# Side chains at the interface of a thioredoxin minibinder

Our target is a bacterial thiol reductase thioredoxin.

Target sequence: MSNEYTSAEPSRADIDATRGLMVLEFGDAYCSICAAARPAIETAMRTRPEVKHLKIADGRGRPLGRSFGIKLWPTLVFLQDGREVTRLVRPMDDQPIAMALQSLRADVAPA

Starting minibinder sequence: MKFKKLSKKEKYKALKKAFDHELKHGSGYYDPDDEDYFSDEEIKEEFKFHLRVLLKMFNSPGGDEYFNLYYYYSLQ

Predicted structure:
């Protein structure tokens, strides 16, 4: 599995139409702060494997990051059914990320 | 190229150069035509944050390889 930020980004419309739980992580392969944050992000995301995690390359002229108003990297956008619930800018510790994941609706287990 | 063998002044200069390159090539926040353009004060705070995080990373075991990746390849 690639840990690289993809340049083949989904359209904003594709993101808005998504069902379920998703985290968009905006950054760049050469972003030094993104590299420093990676262990915390990976640790937190492992606690909720049902949450889809997309790493999106951001930069000048990239429409998805522009549509979310991304200014600093990494930024994590937490989506429920295509709608932004919250975001974290430059999270360096796994605890704030795990707390943001708790703000997403848990998948309903059959009774 | 050994980050740990650099003097404090050499470390600062190398990190400043790498920061300036990263800022220039960063999305939106360096572009003066963008409404998200960074003020001089915001740039100073960005550099302070980068120094704190990267000094720790580059001085750790394996930090020389990481430093060489960011410093030398960012100049290409």

Every structure and effect here is computed rather than measured, with outcomes drawn from comparing predicted interfaces.

## The third helix and the long loop

We begin with Y66->S in the binder's third helix, where the tyrosine rests against target A35. The mutation is predicted to be harmless, and the starting design remains the current lead. Serine makes no lasting contact, while binder Y29 picks up target L72 and binder F49 loses target M92. The ring at position 66 seems dispensable.

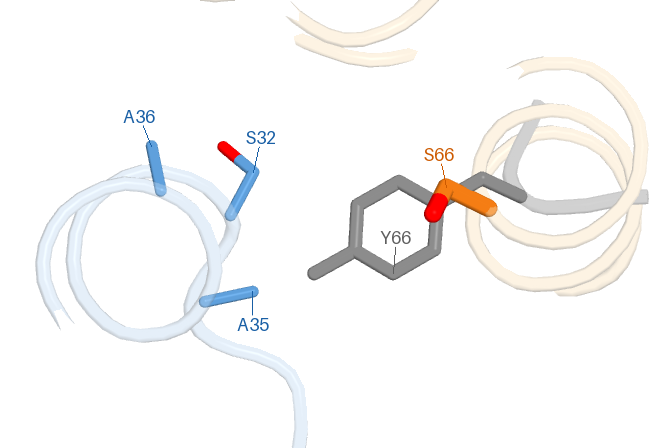
Y66->S beside target S32, A35 and A36, with the old side chain in gray, the new one in orange and target residues in blue. Each close-up shows one of several predicted models, with close polar atoms joined by dashes; only those that persist from model to model count as bonds in the text.

Round two tries Y37->I in the binder's long loop, at a tyrosine with no stable hold on the target. The modelled interface is about the same, so we leave the mutation behind. Isoleucine finds no partner either, which probably explains the indifference.

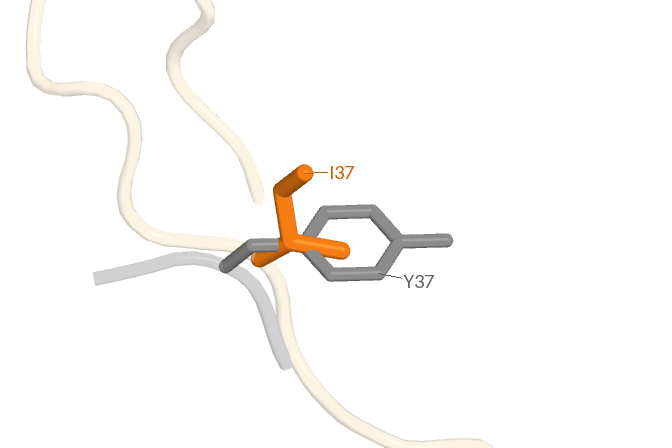
Y37->I, with no target residue near enough to draw.

Next door, D36->E replaces an aspartate that has a backbone hydrogen bond with target K71. This too is predicted to be harmless, and the current lead stands. The bond disappears, but binder Y37 now meets target K71 and binder E22 meets target C31, so small gains may offset the loss.

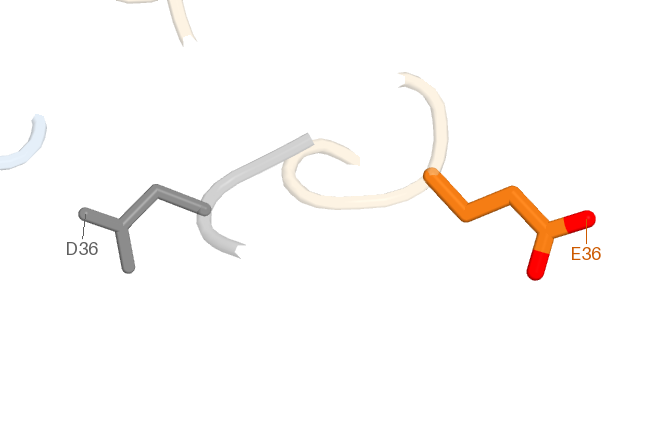
D36->E, with the old binder superimposed on the new pose and no target residue within drawing range.

Round four pairs Y37->K with Y70->F. Binder Y37 has no regular partner, whereas Y70, in the third helix, lies across target Y30, C31 and S32. The modelled interface improves, and both mutations enter the current lead.

Phenylalanine keeps those three neighbors and adds target A35. The lysine only grazes target K71, and binder Y29 trades its packing against that residue for a hydrogen bond between backbones. Removing a hydroxyl may make the ring at position 70 easier to bury, but we cannot divide the credit between the two mutations.

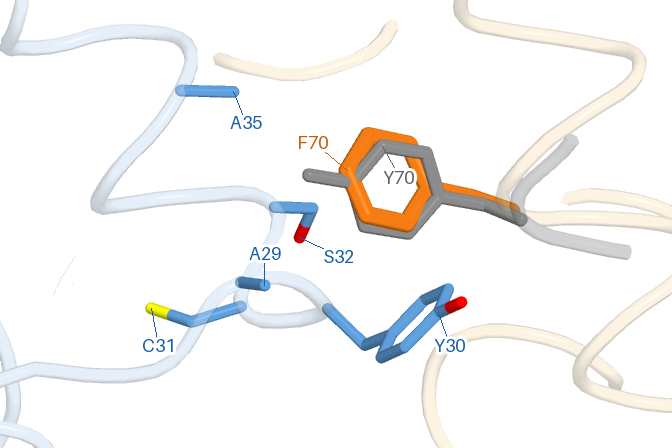
Y70->F among target A29, Y30, C31, S32 and A35.

## The second helix and its neighbors

Now take P32->D together with H50->I. The binder's loop proline leans on target R60, and its second-helix histidine on target I33. The modelled interface deteriorates sharply, and we keep neither mutation. The binder can no longer be placed with confidence, so we have no contacts to interpret. Losing proline might loosen the loop, or a branched isoleucine might fit poorly, but both ideas are conjecture.

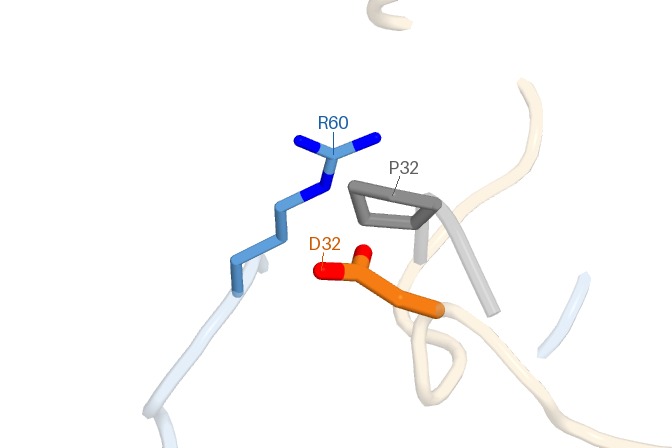
P32->D shown with target R60.

Further along the second helix comes M57->F, at a methionine that covers target A35 and A36. The mutation is predicted to be helpful and joins the current lead. Phenylalanine covers the same alanines, and binder L54 now reaches target I33, although binder Y29 loses its backbone bond to target K71. Alanines leave a shallow nonpolar surface on a helix, which in this design may suit a flat ring better than a flexible chain.

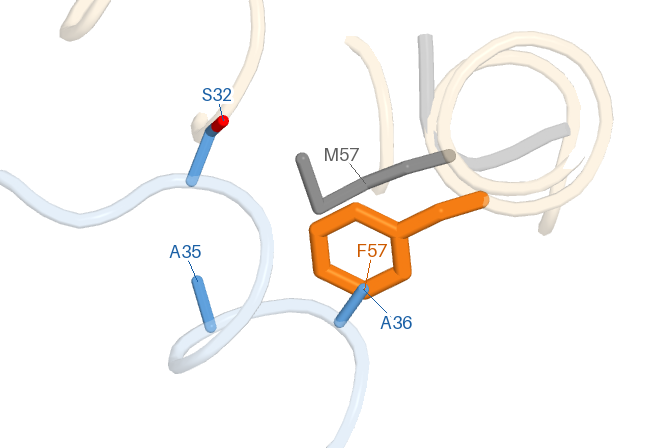
M57->F facing target S32, A35 and A36.

Round seven combines S27->M, at a loop serine touching target W73, with F57->L, at the ring over the two alanines. The pair is predicted to be harmful and is set aside. Methionine still touches target W73, but leucine holds only target A36, and binder L54 loses target I33. Thinner coverage of the target helix is a plausible cause, though the loop mutation may contribute.

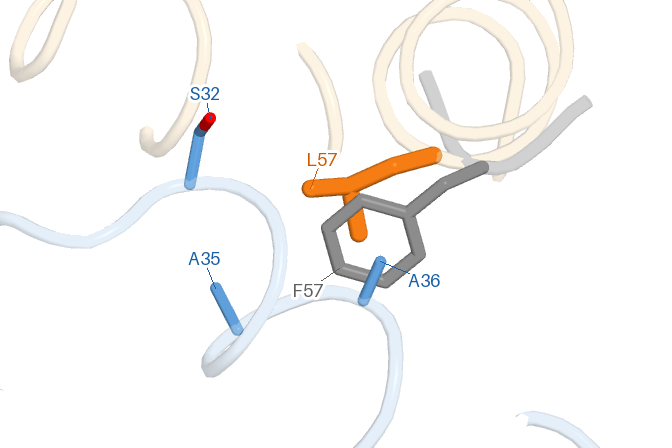
F57->L facing target S32, A35 and A36.

What about L54->K? This second-helix leucine sits against target S32 and I33. The modelled interface deteriorates, so leucine stays. Lysine makes a hydrogen bond to target S32 but gives up the packing. One new bond probably cannot pay for losing a nonpolar contact and bringing a charge beside an isoleucine.

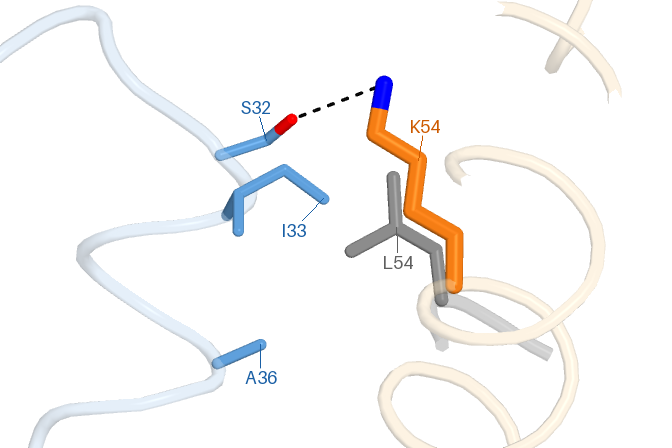
L54->K near target S32, I33 and A36.

## The first helix and the flanking charges

Round nine takes us to the binder's first helix with A18->I, where alanine has no consistent target contact. The modelled interface improves greatly, and this variant becomes the current lead. Yet isoleucine only brushes target S32, and the one gain elsewhere is binder D33 settling against target R60. Those contacts hardly explain so large an effect. Perhaps the larger side chain fills space between the binder's helices and steadies the surface they present.

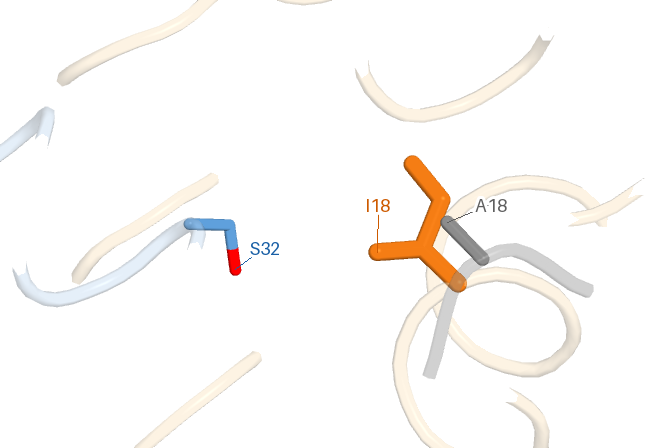
A18->I shown with target S32.

Next we have D31->W with F57->M. The loop aspartate lies against target R60 and forms a salt bridge with it, while the phenylalanine covers target A35 and A36. Together they are predicted to be harmless, leaving the current lead in place.

Methionine retains both alanines. Tryptophan finds no steady partner and binder D33 also lets go of target R60, but binder Y30 moves against target R60 and R66. That rearrangement may compensate, or phenylalanine's earlier advantage may depend on the surrounding design.

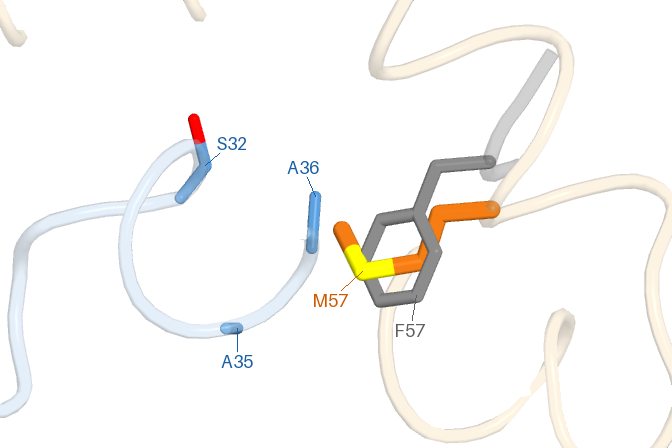
F57->M beside target S32, A35 and A36.

Round eleven changes two glutamates, through E22->I and E46->Y. Binder E22, in the first helix, nestles against target S32 and hydrogen bonds to both its side chain and its backbone. Binder E46, in the second, forms a salt bridge with target R90. The combination is predicted to be very harmful and is dropped. No reliable bound arrangement emerges. Losing polar anchors is a likely cause, but this round alone cannot tell us which one matters.

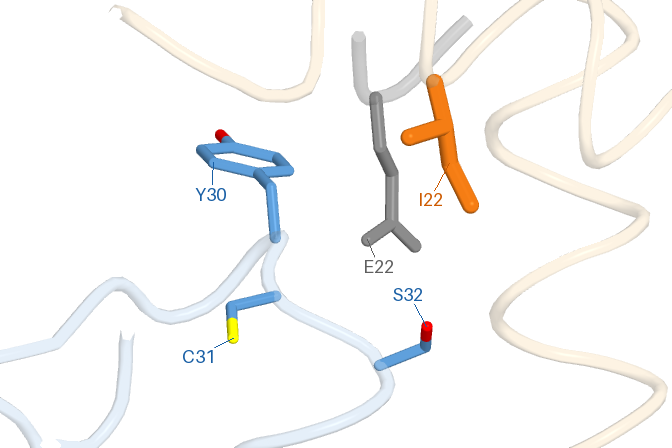
E22->I with target Y30, C31 and S32, the variant superimposed on the earlier design's pose.

Back in the loop, G28->Y comes with F38->L. The glycine skims target K71, L72 and W73, and the phenylalanine rests on target L72. The modelled interface holds roughly level, and the current lead is unchanged. Tyrosine takes up target L72 as leucine falls out of contact, so one ring may stand in for another. Notice that binder D31 loses its salt bridge to target R60 at no evident net cost.

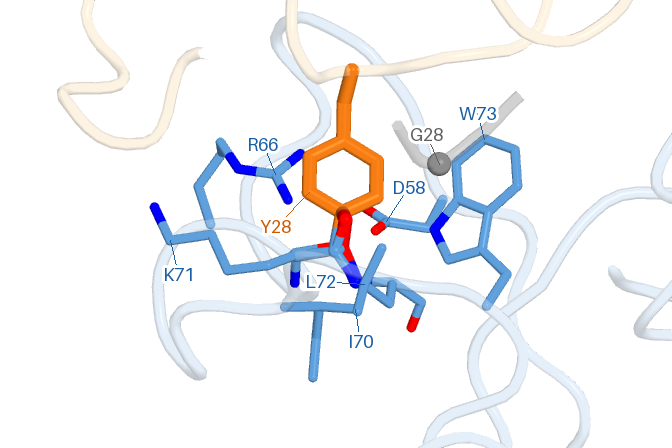
G28->Y near target residues including K71, L72 and W73, with the old binder overlaid on the new pose.

Round thirteen makes E22->I alone, replacing the glutamate that bonds twice to target S32. The modelled interface deteriorates severely, so we retain glutamate. Isoleucine makes only glancing contact with that serine, and both hydrogen bonds are gone. This time we can assign the damage to one position. The carboxylate probably satisfies polar groups at the start of the target helix, which a hydrocarbon side chain cannot do.

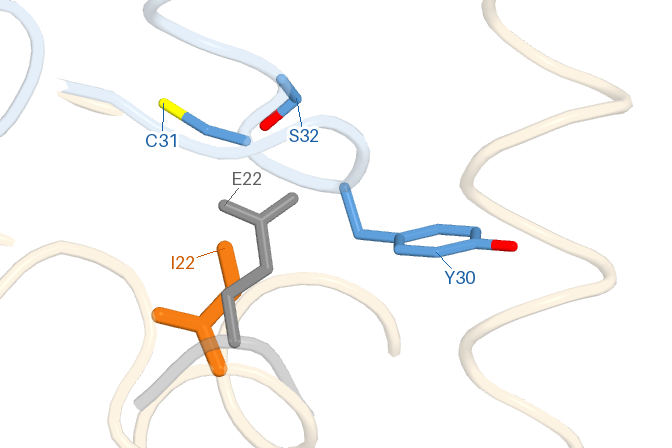
E22->I beside target Y30, C31 and S32.

## Across the helical face

We turn to L75->S, near the end of the binder's third helix, where leucine has no persistent target contact. The mutation is predicted to be harmless and is not carried forward. Serine is equally unengaged, presumably because this position lies outside the interface. Elsewhere, binder Y30 replaces binder D31 against target R60.

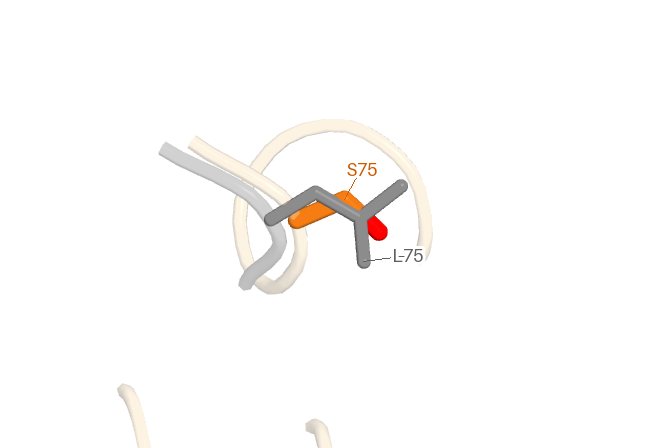
L75->S, with no target residue close enough to appear.

Round fifteen joins D33->E to Y66->I. Binder D33 touches target R60 and forms a salt bridge with it, and binder Y66 meets target A35. The modelled interface changes little, so the current lead stays. Neither new residue holds a contact, and binder D31 loses target R60 as well. Both salt bridges thus appear expendable, perhaps because exposed charges are nearly as well served by water.

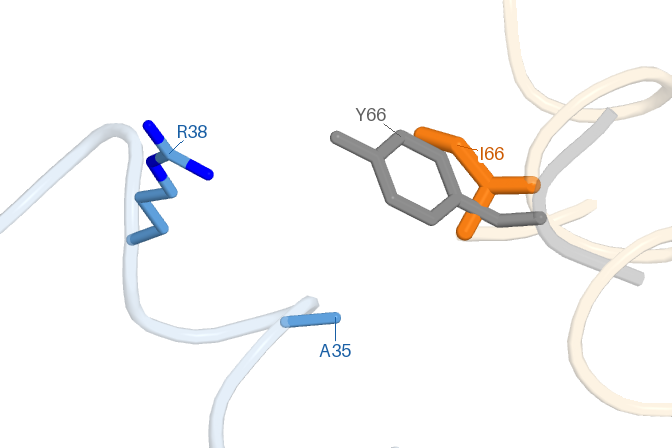
Y66->I near target A35 and R38.

Now consider F49->V, which shrinks a second-helix ring lying against target I33 and R90. It is predicted to be harmless, though the current lead keeps phenylalanine. Valine scarcely reaches target R90, and binder H50 and L54 both lose target I33. The contacts do not explain why so much lost packing is tolerated.

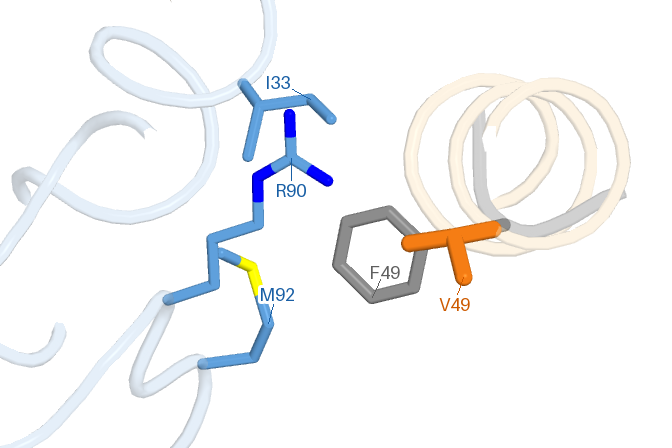
F49->V among target I33, R90 and M92.

In round seventeen, E22->M accompanies F70->I. The glutamate bonds to target S32, and the phenylalanine spans target Y30, C31, S32 and A35. The modelled interface deteriorates greatly, and neither mutation is kept. Methionine has no stable partner and isoleucine retains only target S32, although binder L69 picks up target Y30. The missing hydrogen bonds could be enough to explain this, so the separate cost of losing the ring is unknown.

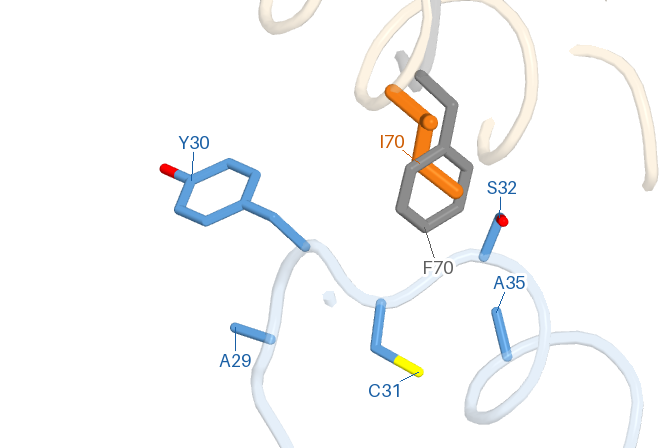
F70->I with target A29, Y30, C31, S32 and A35.

Round eighteen combines E22->I with F57->W, changing the binder's hydrogen-bond partner for target S32 and its cover for target A35 and A36. The pair is predicted to be strongly harmful, and the current lead stands. Tryptophan keeps both alanines, while isoleucine rests on target Y30 without bonding to the serine. A larger ring apparently cannot make up for the glutamate, though we cannot judge tryptophan by itself.

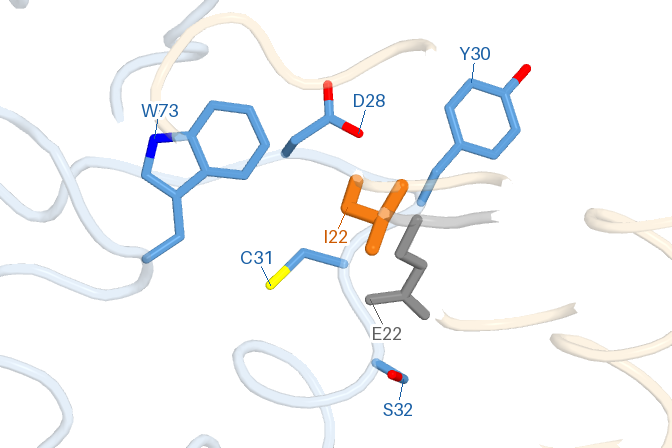
E22->I surrounded by target D28, Y30, C31, S32 and W73.

## The interface as a whole

The best design overall is the one from round nine, carrying A18->I, Y37->K, M57->F and Y70->F. Its interface is confidently predicted and ranks far above the starting one.

Final sequence: MKFKKLSKKEKYKALKKIFDHELKHGSGYYDPDDEDKFSDEEIKEEFKFHLRVLLKFFNSPGGDEYFNLFYYYSLQ

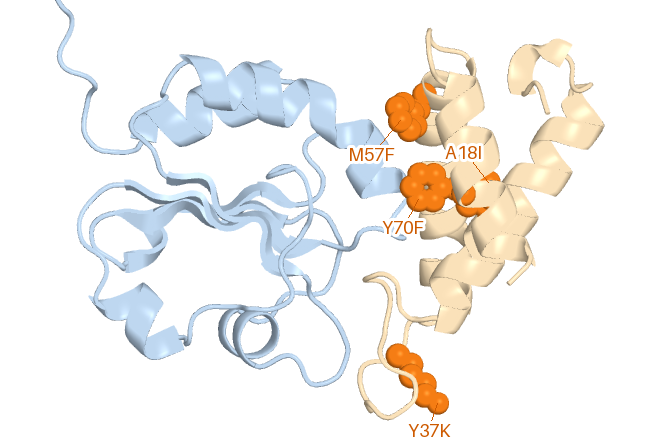
The final complex, with the target in pale blue, the binder in pale orange and side chains that differ from the start as orange spheres.

So what does this target want? The predictions favor a polar anchor surrounded by nonpolar packing. The anchor is binder E22, bonded to the backbone and side chain of target S32. Nearby, they favor isoleucine over alanine at binder position 18, leucine at 54 against target S32 and I33, and phenylalanine at 57 over target A35 and A36, with methionine tolerated in one combination. Phenylalanine at binder position 70 covers target Y30 through S32, though its support comes only from paired mutations.

The predictions are more permissive at binder positions 37, 49, 66 and 75, and about the loop's salt bridges to target R60. They argue against a nonpolar replacement for binder E22, a lysine at 54, and the pairs P32->D with H50->I and S27->M with F57->L. Above all, they favor keeping both hydrogen bonds to target S32 and fitting hydrophobic side chains closely around them.